A tryptophan on a β-strand was the landmark of the site addressed on the SH3b domain of the probable endopeptidase p60 from Listeria grayi. The binder was an antibody Fv.

Target sequence: KVEKSVSATWLNVRHAPDANEKILTSLKGRTVVKVESSEANGWNKISFDNGKTGYVNGKYLSDAK

Starting design: VH: QVQLVQSGAEVKKPGASVKVSCKAFGYTFTDYYIHWVRQAPGQGLEWVGWINANNGKTKYAQKFQGRVTMTRDTSISTAYMELSRLRSDDTAVYYCARFINMEEPKRGAVWGQGTMVTVSS VL: DIQMTQSPSSVSASVGDRVTIACRASQDIDFYLNWYQQRPGKAPQLLIYAASNLQSGVPSRFSGSGSGTDFTLTINSLQPEDFATYYCQQSQGVPNTFGGGTKLEIK

This is the structural model for those sequences.
Amino acid sequence: KVEKSVSATWLNVRHAPDANEKILTSLKGRTVVKVESSEANGWNKISFDNGKTGYVNGKYLSDAK
Amino acid sequence: QVQLVQSGAEVKKPGASVKVSCKAFGYTFTDYYIHWVRQAPGQGLEWVGWINANNGKTKYAQKFQGRVTMTRDTSISTAYMELSRLRSDDTAVYYCARFINMEEPKRGAVWGQGTMVTVSS
Amino acid sequence: DIQMTQSPSSVSASVGDRVTIACRASQDIDFYLNWYQQRPGKAPQLLIYAASNLQSGVPSRFSGSGSGTDFTLTINSLQPEDFATYYCQQSQGVPNTFGGGTKLEIK
């Protein structure tokens, strides 16, 4: 699993890999997440906050280092 | 400058169809969704559906399912909404909009000027 | 679908007044709520996103608050250009339902 950091001020975590799917929560900038998988459309499945999972737009993730 | 420019007013008879266009200027059309929202005279705003400008996927409000079709032509940065089997209560101004993206708030929201569709005998 | 209820449906006020407009969601939408202003004959314009964040170019006399199910738009020191209809919209998921609107009229 690859660690990445949120590069936007806020990043919405959604239940499915699409910008209009229901928002589960929002992560503040610089939050570190683990990337579980990447979709062809650039969306990433991530894990966060004690094993919760969801989908984010990978455009707003950057390498942690 | 960023804007959405819609086709002109339409007058239709019950049972007909209407196709409204929405042309995007000043931004990368395929990066965003286009939402359609209508407003009957003297009434509030009603969400109709969206289209993903990149891949053409759509989602419609249930009351319009089976009567609305949203498409786009990426070569001319234009979205379309077609509503069929029109009835008098479809009389409304139809807006296209790019809603705010919380991850990119400085881009704001963009609304077209609206297209009046009148359905009358 | 998430239902959005605005109150009041209309309000009469004078220039300089403080006006508050309420919006209630039928379920918890956290802070995923937008406010729009619509002047007669014009398209809606975004005022506030994510419950409390002013859109660029919106005067500081506008503010939003709330989370969960109860939200408020406040206009401090009302100006002539503020007489319009105001809509809330939940942005957590589709359909992105709007409230019924609040018409702000000059007294």

All structures and outcomes described here were computed, and no affinity was measured. Binder residues carry HC or LC for the heavy or light chain, and unprefixed residues belong to the target. Numbering is sequential along each chain.

At the start, HC Met102 lay against that tryptophan, Trp10, while its neighbours in CDR-H3 reached Leu11, Asn12, Lys59 and Tyr60. HC Tyr33 and HC Trp50 met the loop around Asn20, and LC Tyr32 and LC Gln92 shared Ile23. Each variant was made from, and compared with, the best design so far, called the reference.

Variant 1 swapped HC His35 to Asn and HC Glu104 to Val. The histidine had grazed Asn20, while the glutamate had formed a salt bridge with target Lys59 and a hydrogen bond with Tyr60. Predicted affinity decreased. The asparagine made no lasting contact, and valine still touched Tyr60 but could supply neither polar interaction, a plausible cause that the paired swaps left unproven.

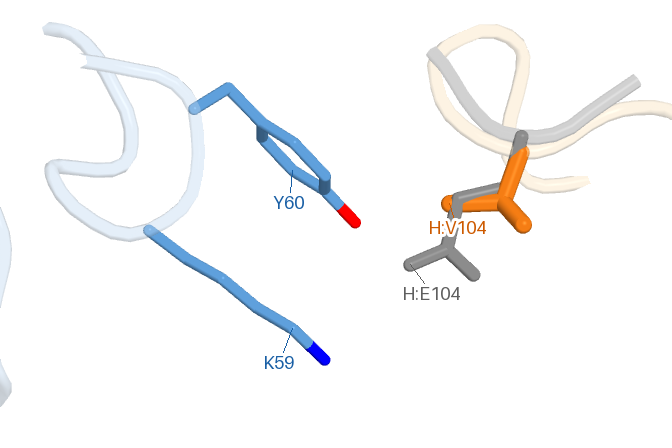
HC Glu104 to Val beside target Lys59 and Tyr60, with the old side chain gray, the new one orange and target residues blue. The close-ups each come from a single predicted structure, whose polar contacts are dashed; the discussion ignores those that don't recur across predictions.

Variant 2 changed HC Met102 to Ile, at the Trp10 contact, and LC Val94 to Thr, at the fringe of Asn20. The pair was predicted to be tolerated, without gain, and was not kept. Isoleucine touched Trp10 and Asn12, and threonine stayed peripheral. Hydrogen bonds from HC Asn101 to Tyr60 and from HC Glu103 to the Asn12 side chain disappeared, perhaps offset by new ones between HC Tyr33 and Asn20.

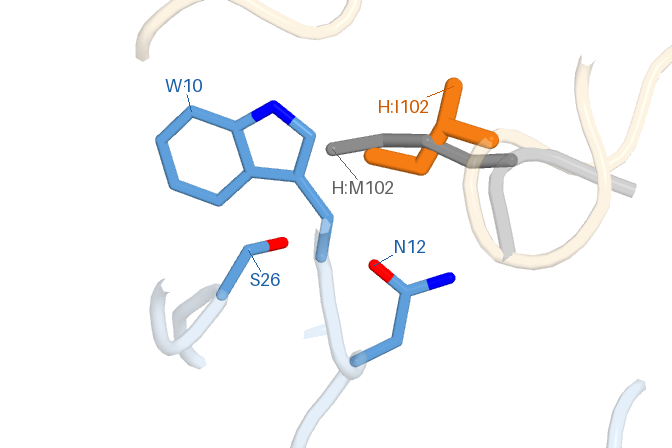
HC Met102 to Ile with target Trp10, Asn12 and Ser26.

Variant 3 swapped only HC Met102, the partner of Trp10, to Ile. The predicted effect was negative. Isoleucine again reached Trp10 and Asn12, and the same hydrogen bonds were lost, now without the new bonds to Asn20. A side chain that branches near the backbone may have displaced its neighbours where flexible methionine had accommodated them.

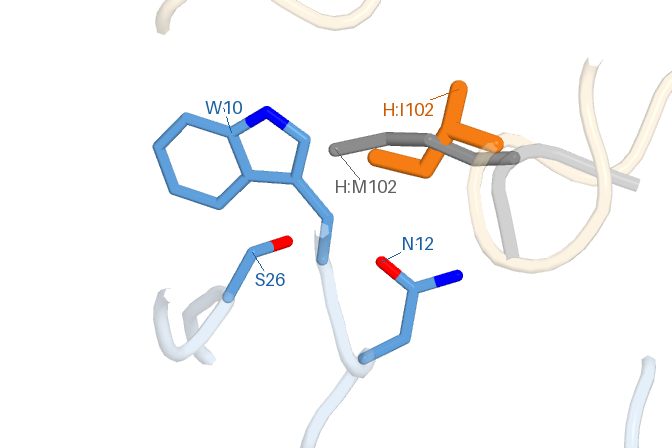
HC Met102 to Ile near target Trp10, Asn12 and Ser26.

Variant 4 combined HC Met102 to Ile, beside Trp10, with HC Tyr33 to Phe. The tyrosine had hydrogen-bonded to Asp18 and rested on Ala19 and Asn20. This combination was predicted to be damaging. Phenylalanine preserved the packing but had no hydroxyl for Asp18, which bonded to HC Asn52 instead. Because the losses seen with isoleucine recurred, the hydroxyl's own value remained uncertain.

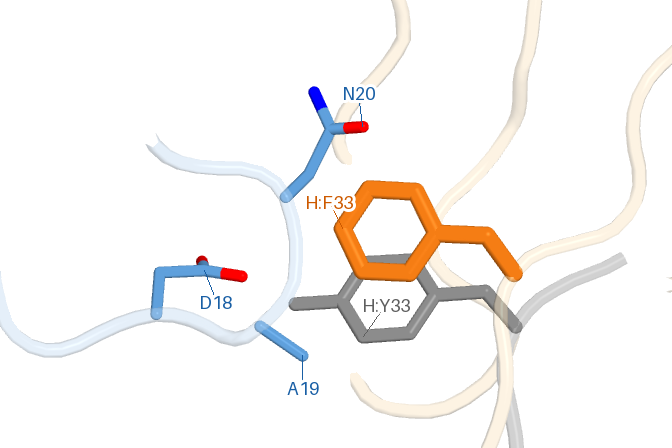
HC Tyr33 to Phe with target Asp18, Ala19 and Asn20.

In variant 5, HC Met102 to Ile at Trp10 was joined by HC Arg107 to Tyr, at a position without steady target contact. Predicted affinity decreased. Tyrosine found no partner, isoleucine touched Asn12 but left Trp10, and HC Glu103 lost its bond to the Asn12 side chain. A new salt bridge from HC Asp31 to target Lys59 apparently did not compensate.

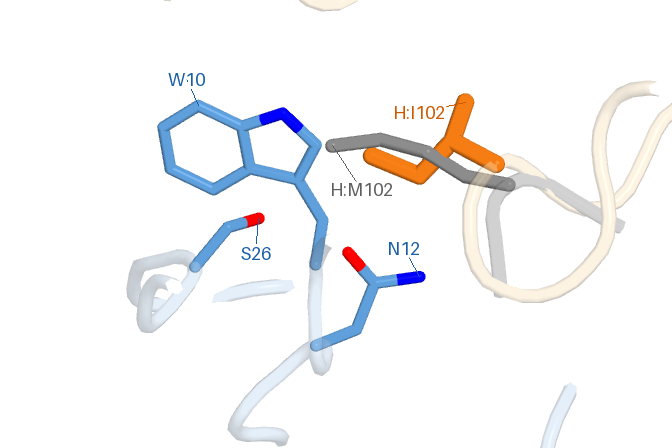
HC Met102 to Ile, shown with target Trp10, Asn12 and Ser26.

Variant 6 swapped HC Glu103 to Tyr and LC Val94 to Asn. The valine had merely brushed Asn20, whereas the glutamate had nestled against Leu11, Asn12 and Tyr60, hydrogen-bonding to both backbone and side chain of Asn12. The predicted effect was strongly negative, and no reliable binding arrangement emerged. Probably a bulky ring could not replace a carboxylate so closely fitted, although the LC swap may have contributed.

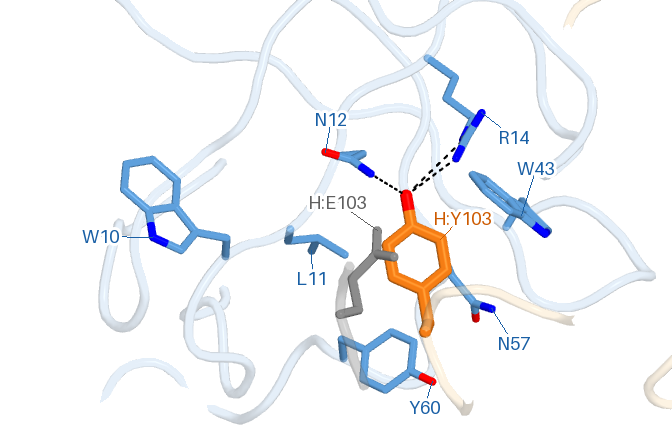
HC Glu103 to Tyr amid target residues including Trp10, Leu11, Asn12 and Tyr60.

Variant 7 paired HC Met102 to Ile with HC Glu104 to Trp, altering both the Trp10 contact and the partner of target Lys59 and Tyr60. Predicted affinity decreased sharply. The Fv could not be placed with confidence, so no contacts explained the result, though two changes within CDR-H3 might have distorted the loop.

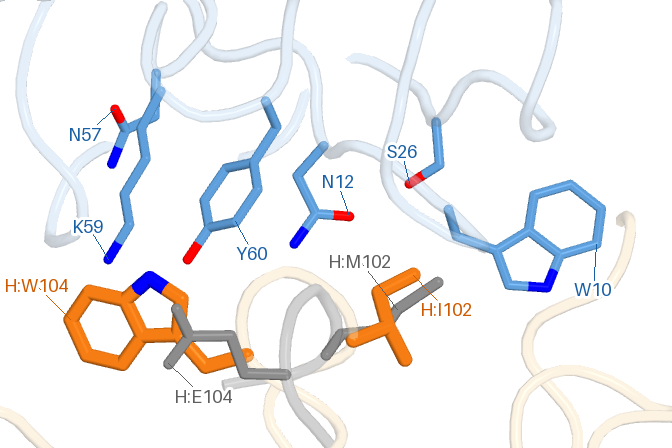
HC Met102 to Ile and HC Glu104 to Trp near target Trp10, Asn12, Lys59 and Tyr60.

Variant 8 made the swap of HC Glu104 to Trp alone, removing the carboxylate that had engaged target Lys59 and Tyr60. It was predicted to be damaging, though less so than variant 7. The indole lay against both residues, and Trp10 gained contacts elsewhere, but the salt bridge and the glutamate's hydrogen bond were gone. As with valine, nonpolar contact seemed a poor substitute for complementary charge.

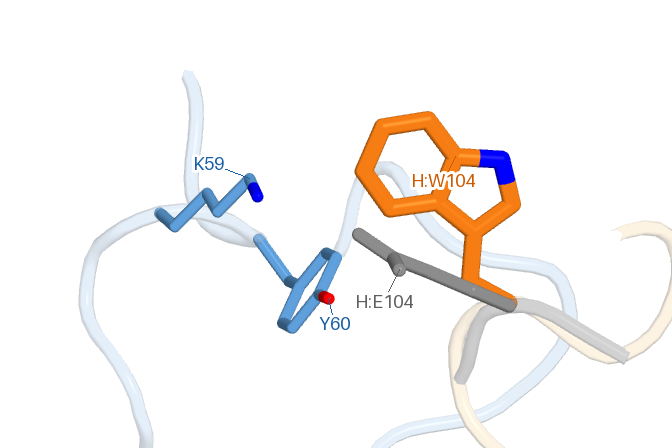
HC Glu104 to Trp with target Lys59 and Tyr60.

Variant 9 changed LC Tyr32 to Trp and LC Ser91 to Met. The tyrosine had leaned on Ile23 and hydrogen-bonded to the backbone and side chain of Ser26, while the serine had only skimmed Ile23. The predicted effect was strongly negative, leaving no trustworthy model of the complex. Loss of the tyrosine hydroxyl and crowding by two larger side chains were both possible causes.

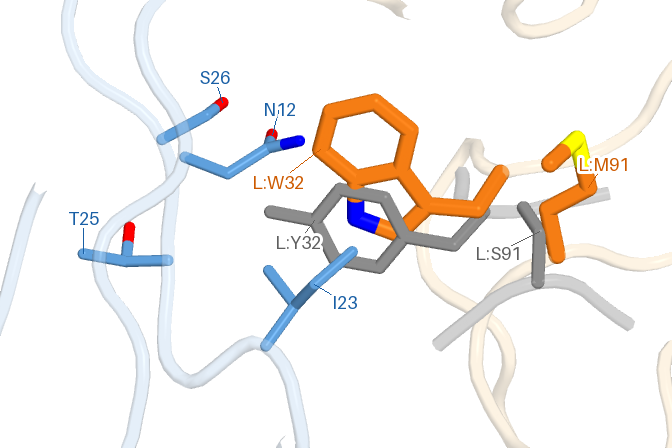
LC Tyr32 to Trp and LC Ser91 to Met with target Asn12, Ile23, Thr25 and Ser26.

Variant 10 swapped HC Met102, which had covered Trp10, to Ser. Predicted affinity decreased. Serine hydrogen-bonded to Asn12 but no longer packed against the indole, and HC Asn101 lost its bond to Tyr60. Together with the isoleucine results, this suggested that the position suited a long, flexible, nonpolar side chain.

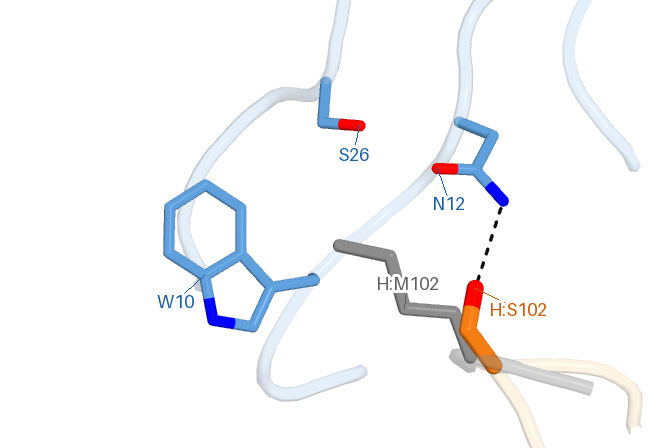
HC Met102 to Ser with target Trp10, Asn12 and Ser26.

Variant 11 swapped HC Lys57 to Arg and LC Val94 to Ser. The lysine had held no steady contact, and the valine had just reached Asn20. The predicted effect was positive, and both swaps entered the reference. Serine remained marginal, while arginine formed a salt bridge with Asp18. The longer reach of its guanidinium group offered a likely explanation, although neither swap was tested alone.

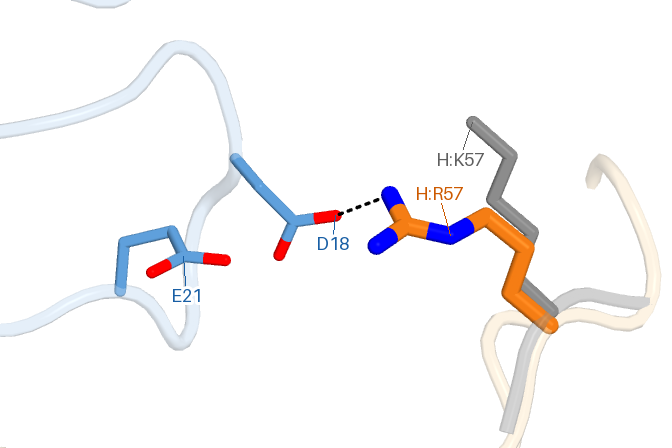
HC Lys57 to Arg with target Asp18 and Glu21.

Variant 12 changed LC Gly93, in glancing contact with Asn20 and Lys22, to Asp. Predicted affinity increased, making this the reference. Aspartate settled against Lys22. Added surface and a negative charge near the lysine may both have helped, though no salt bridge was modelled.

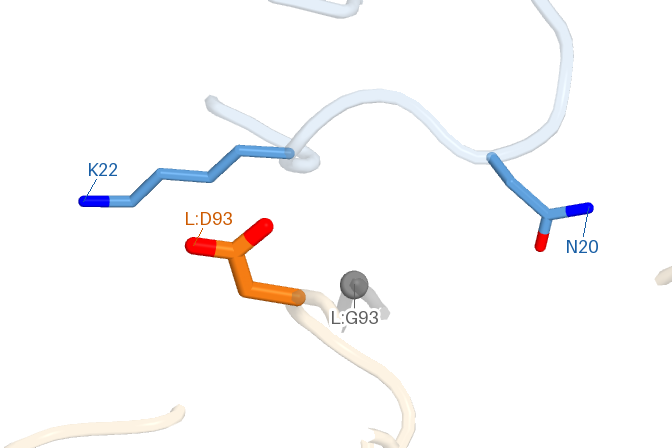
LC Gly93 to Asp with target Asn20 and Lys22.

Variant 13 brought HC Met102 to Ile, at Trp10, into this new background. The swap was predicted to be damaging. Isoleucine touched Trp10 and Asn12, while the bonds from HC Asn101 to Tyr60 and from HC Glu103 to the Asn12 side chain vanished again. The problem therefore appeared local to CDR-H3.

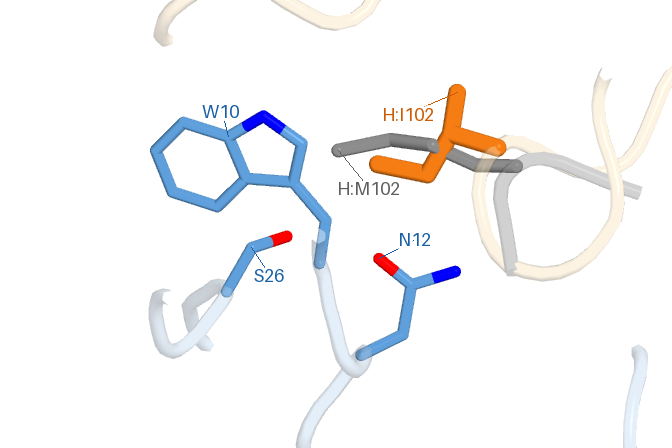
HC Met102 to Ile beside target Trp10, Asn12 and Ser26.

Variant 14 swapped HC Trp50 to Gly and LC Asp93 back to Gly, removing side chains that had rested on Asn20 and Lys22, respectively. The pair was predicted to be advantageous and became the reference. Neither glycine made substantial contact, but HC Asn52 hydrogen-bonded to Asp18, and salt bridges joined HC Lys59 to Glu21 and HC Asp31 to target Lys59. This design differed from variant 11 only at HC position 50, so its advantage over that earlier reference traced to removing the indole, which perhaps let nearby polar groups approach the target.

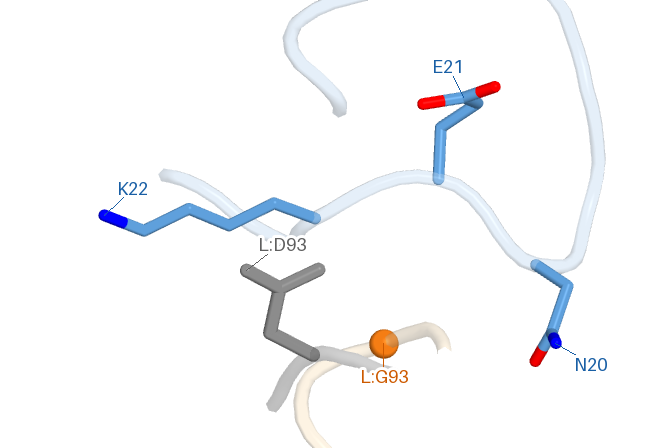
LC Asp93 to Gly with target Asn20, Glu21 and Lys22.

Variant 15 changed HC Glu103 to Val and LC Asn96 to Leu. The glutamate had bonded to Asn12 beside Leu11 and Tyr60, and the asparagine had bonded to Asn20. Predicted affinity decreased greatly. Valine touched Trp10 and Tyr60, leucine scarcely reached Asn20, and HC Met102 slipped off Trp10. Neither new side chain could form hydrogen bonds, which probably mattered, though their shares could not be separated.

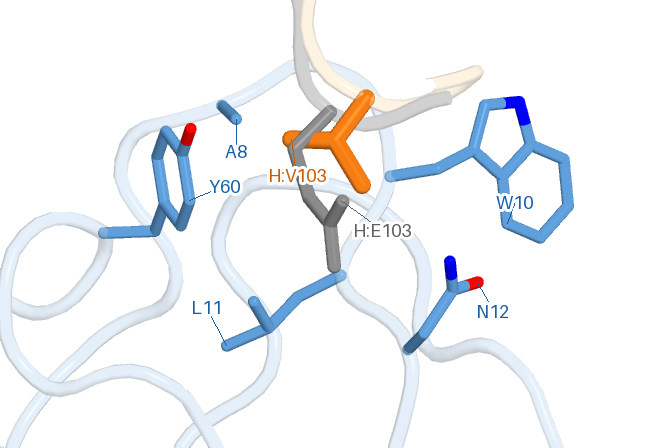
HC Glu103 to Val with target Ala8, Trp10, Leu11, Asn12 and Tyr60.

Variant 16 swapped HC Arg57 to Asn and HC Lys59 to His. In the reference, the arginine had formed salt bridges with Asp18 and Glu21, and the lysine with Glu21. The predicted effect was roughly neutral, and the reference stood. Asparagine only grazed Asp18, and histidine lay against Asn20. The bridges thus seemed replaceable, perhaps because water competed for the charges or the histidine contact compensated.

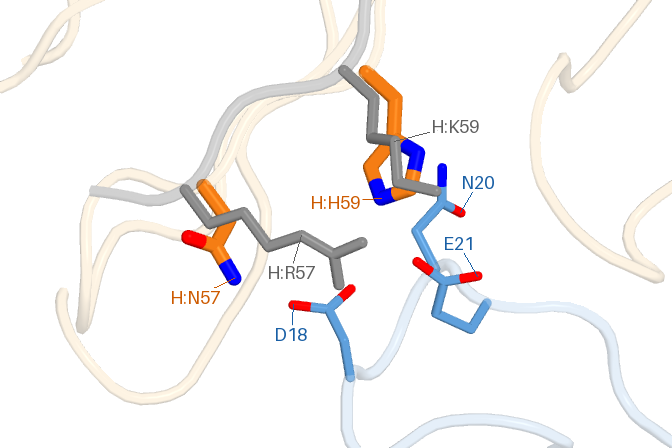
HC Arg57 to Asn and HC Lys59 to His with target Asp18, Asn20 and Glu21.

Variant 17 combined HC Tyr33 to Thr with HC Glu103 to Trp. The tyrosine had spanned Asp18, Ala19 and Asn20, and the glutamate had held Asn12. The swaps were predicted to be severely damaging, and the modelled placement was too uncertain to yield contacts. Disturbing the loop and strand contacts together was a likely cause, consistent with the other variants lacking this glutamate.

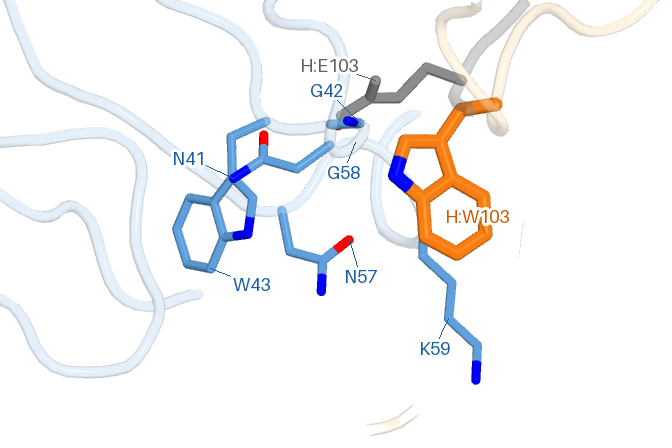
HC Glu103 to Trp near target Asn41, Trp43, Asn57 and Lys59, with the reference overlaid on the variant's pose.

The best design was variant 14, with a predicted affinity far above that of the start. It carried HC Trp50 to Gly, HC Lys57 to Arg and LC Val94 to Ser.

Final design: VH: QVQLVQSGAEVKKPGASVKVSCKAFGYTFTDYYIHWVRQAPGQGLEWVGGINANNGRTKYAQKFQGRVTMTRDTSISTAYMELSRLRSDDTAVYYCARFINMEEPKRGAVWGQGTMVTVSS VL: DIQMTQSPSSVSASVGDRVTIACRASQDIDFYLNWYQQRPGKAPQLLIYAASNLQSGVPSRFSGSGSGTDFTLTINSLQPEDFATYYCQQSQGSPNTFGGGTKLEIK

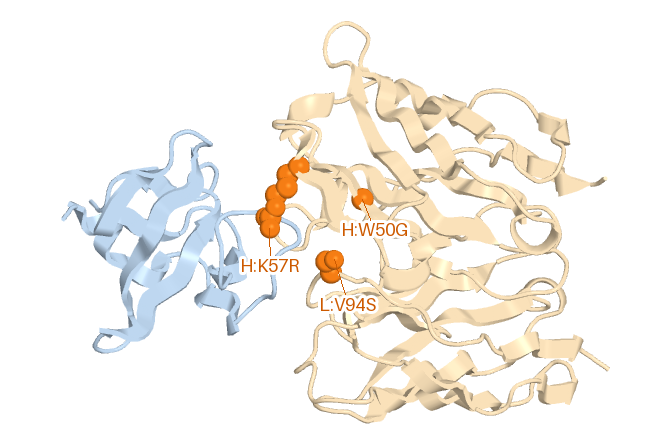
The final complex, with the target pale blue, the binder pale orange and side chains differing from the start as orange spheres.

The predictions favored a binder that kept its CDR-H3 chemistry: flexible, nonpolar HC Met102 on Trp10, polar HC Asn101 at Tyr60, the carboxylate of HC Glu103 at Asn12, and that of HC Glu104 at target Lys59 and Tyr60. In the confidently modelled final interface, LC Tyr32 and LC Gln92 held Ile23 and its neighbours, while HC Tyr33, HC Asn52, LC Ser94 and LC Asn96 hydrogen-bonded to Asp18 or Asn20. Near that loop, glycine was favored over tryptophan at HC position 50, and basic residues at HC positions 57 and 59 suited the target's acids without appearing essential. The changes to avoid were a branched or short side chain at HC position 102 and a nonpolar or aromatic replacement for either glutamate. Every variant lacking HC Glu103 fared very poorly, as did the one enlarging LC Tyr32 and LC Ser91, although those warnings rested on paired swaps.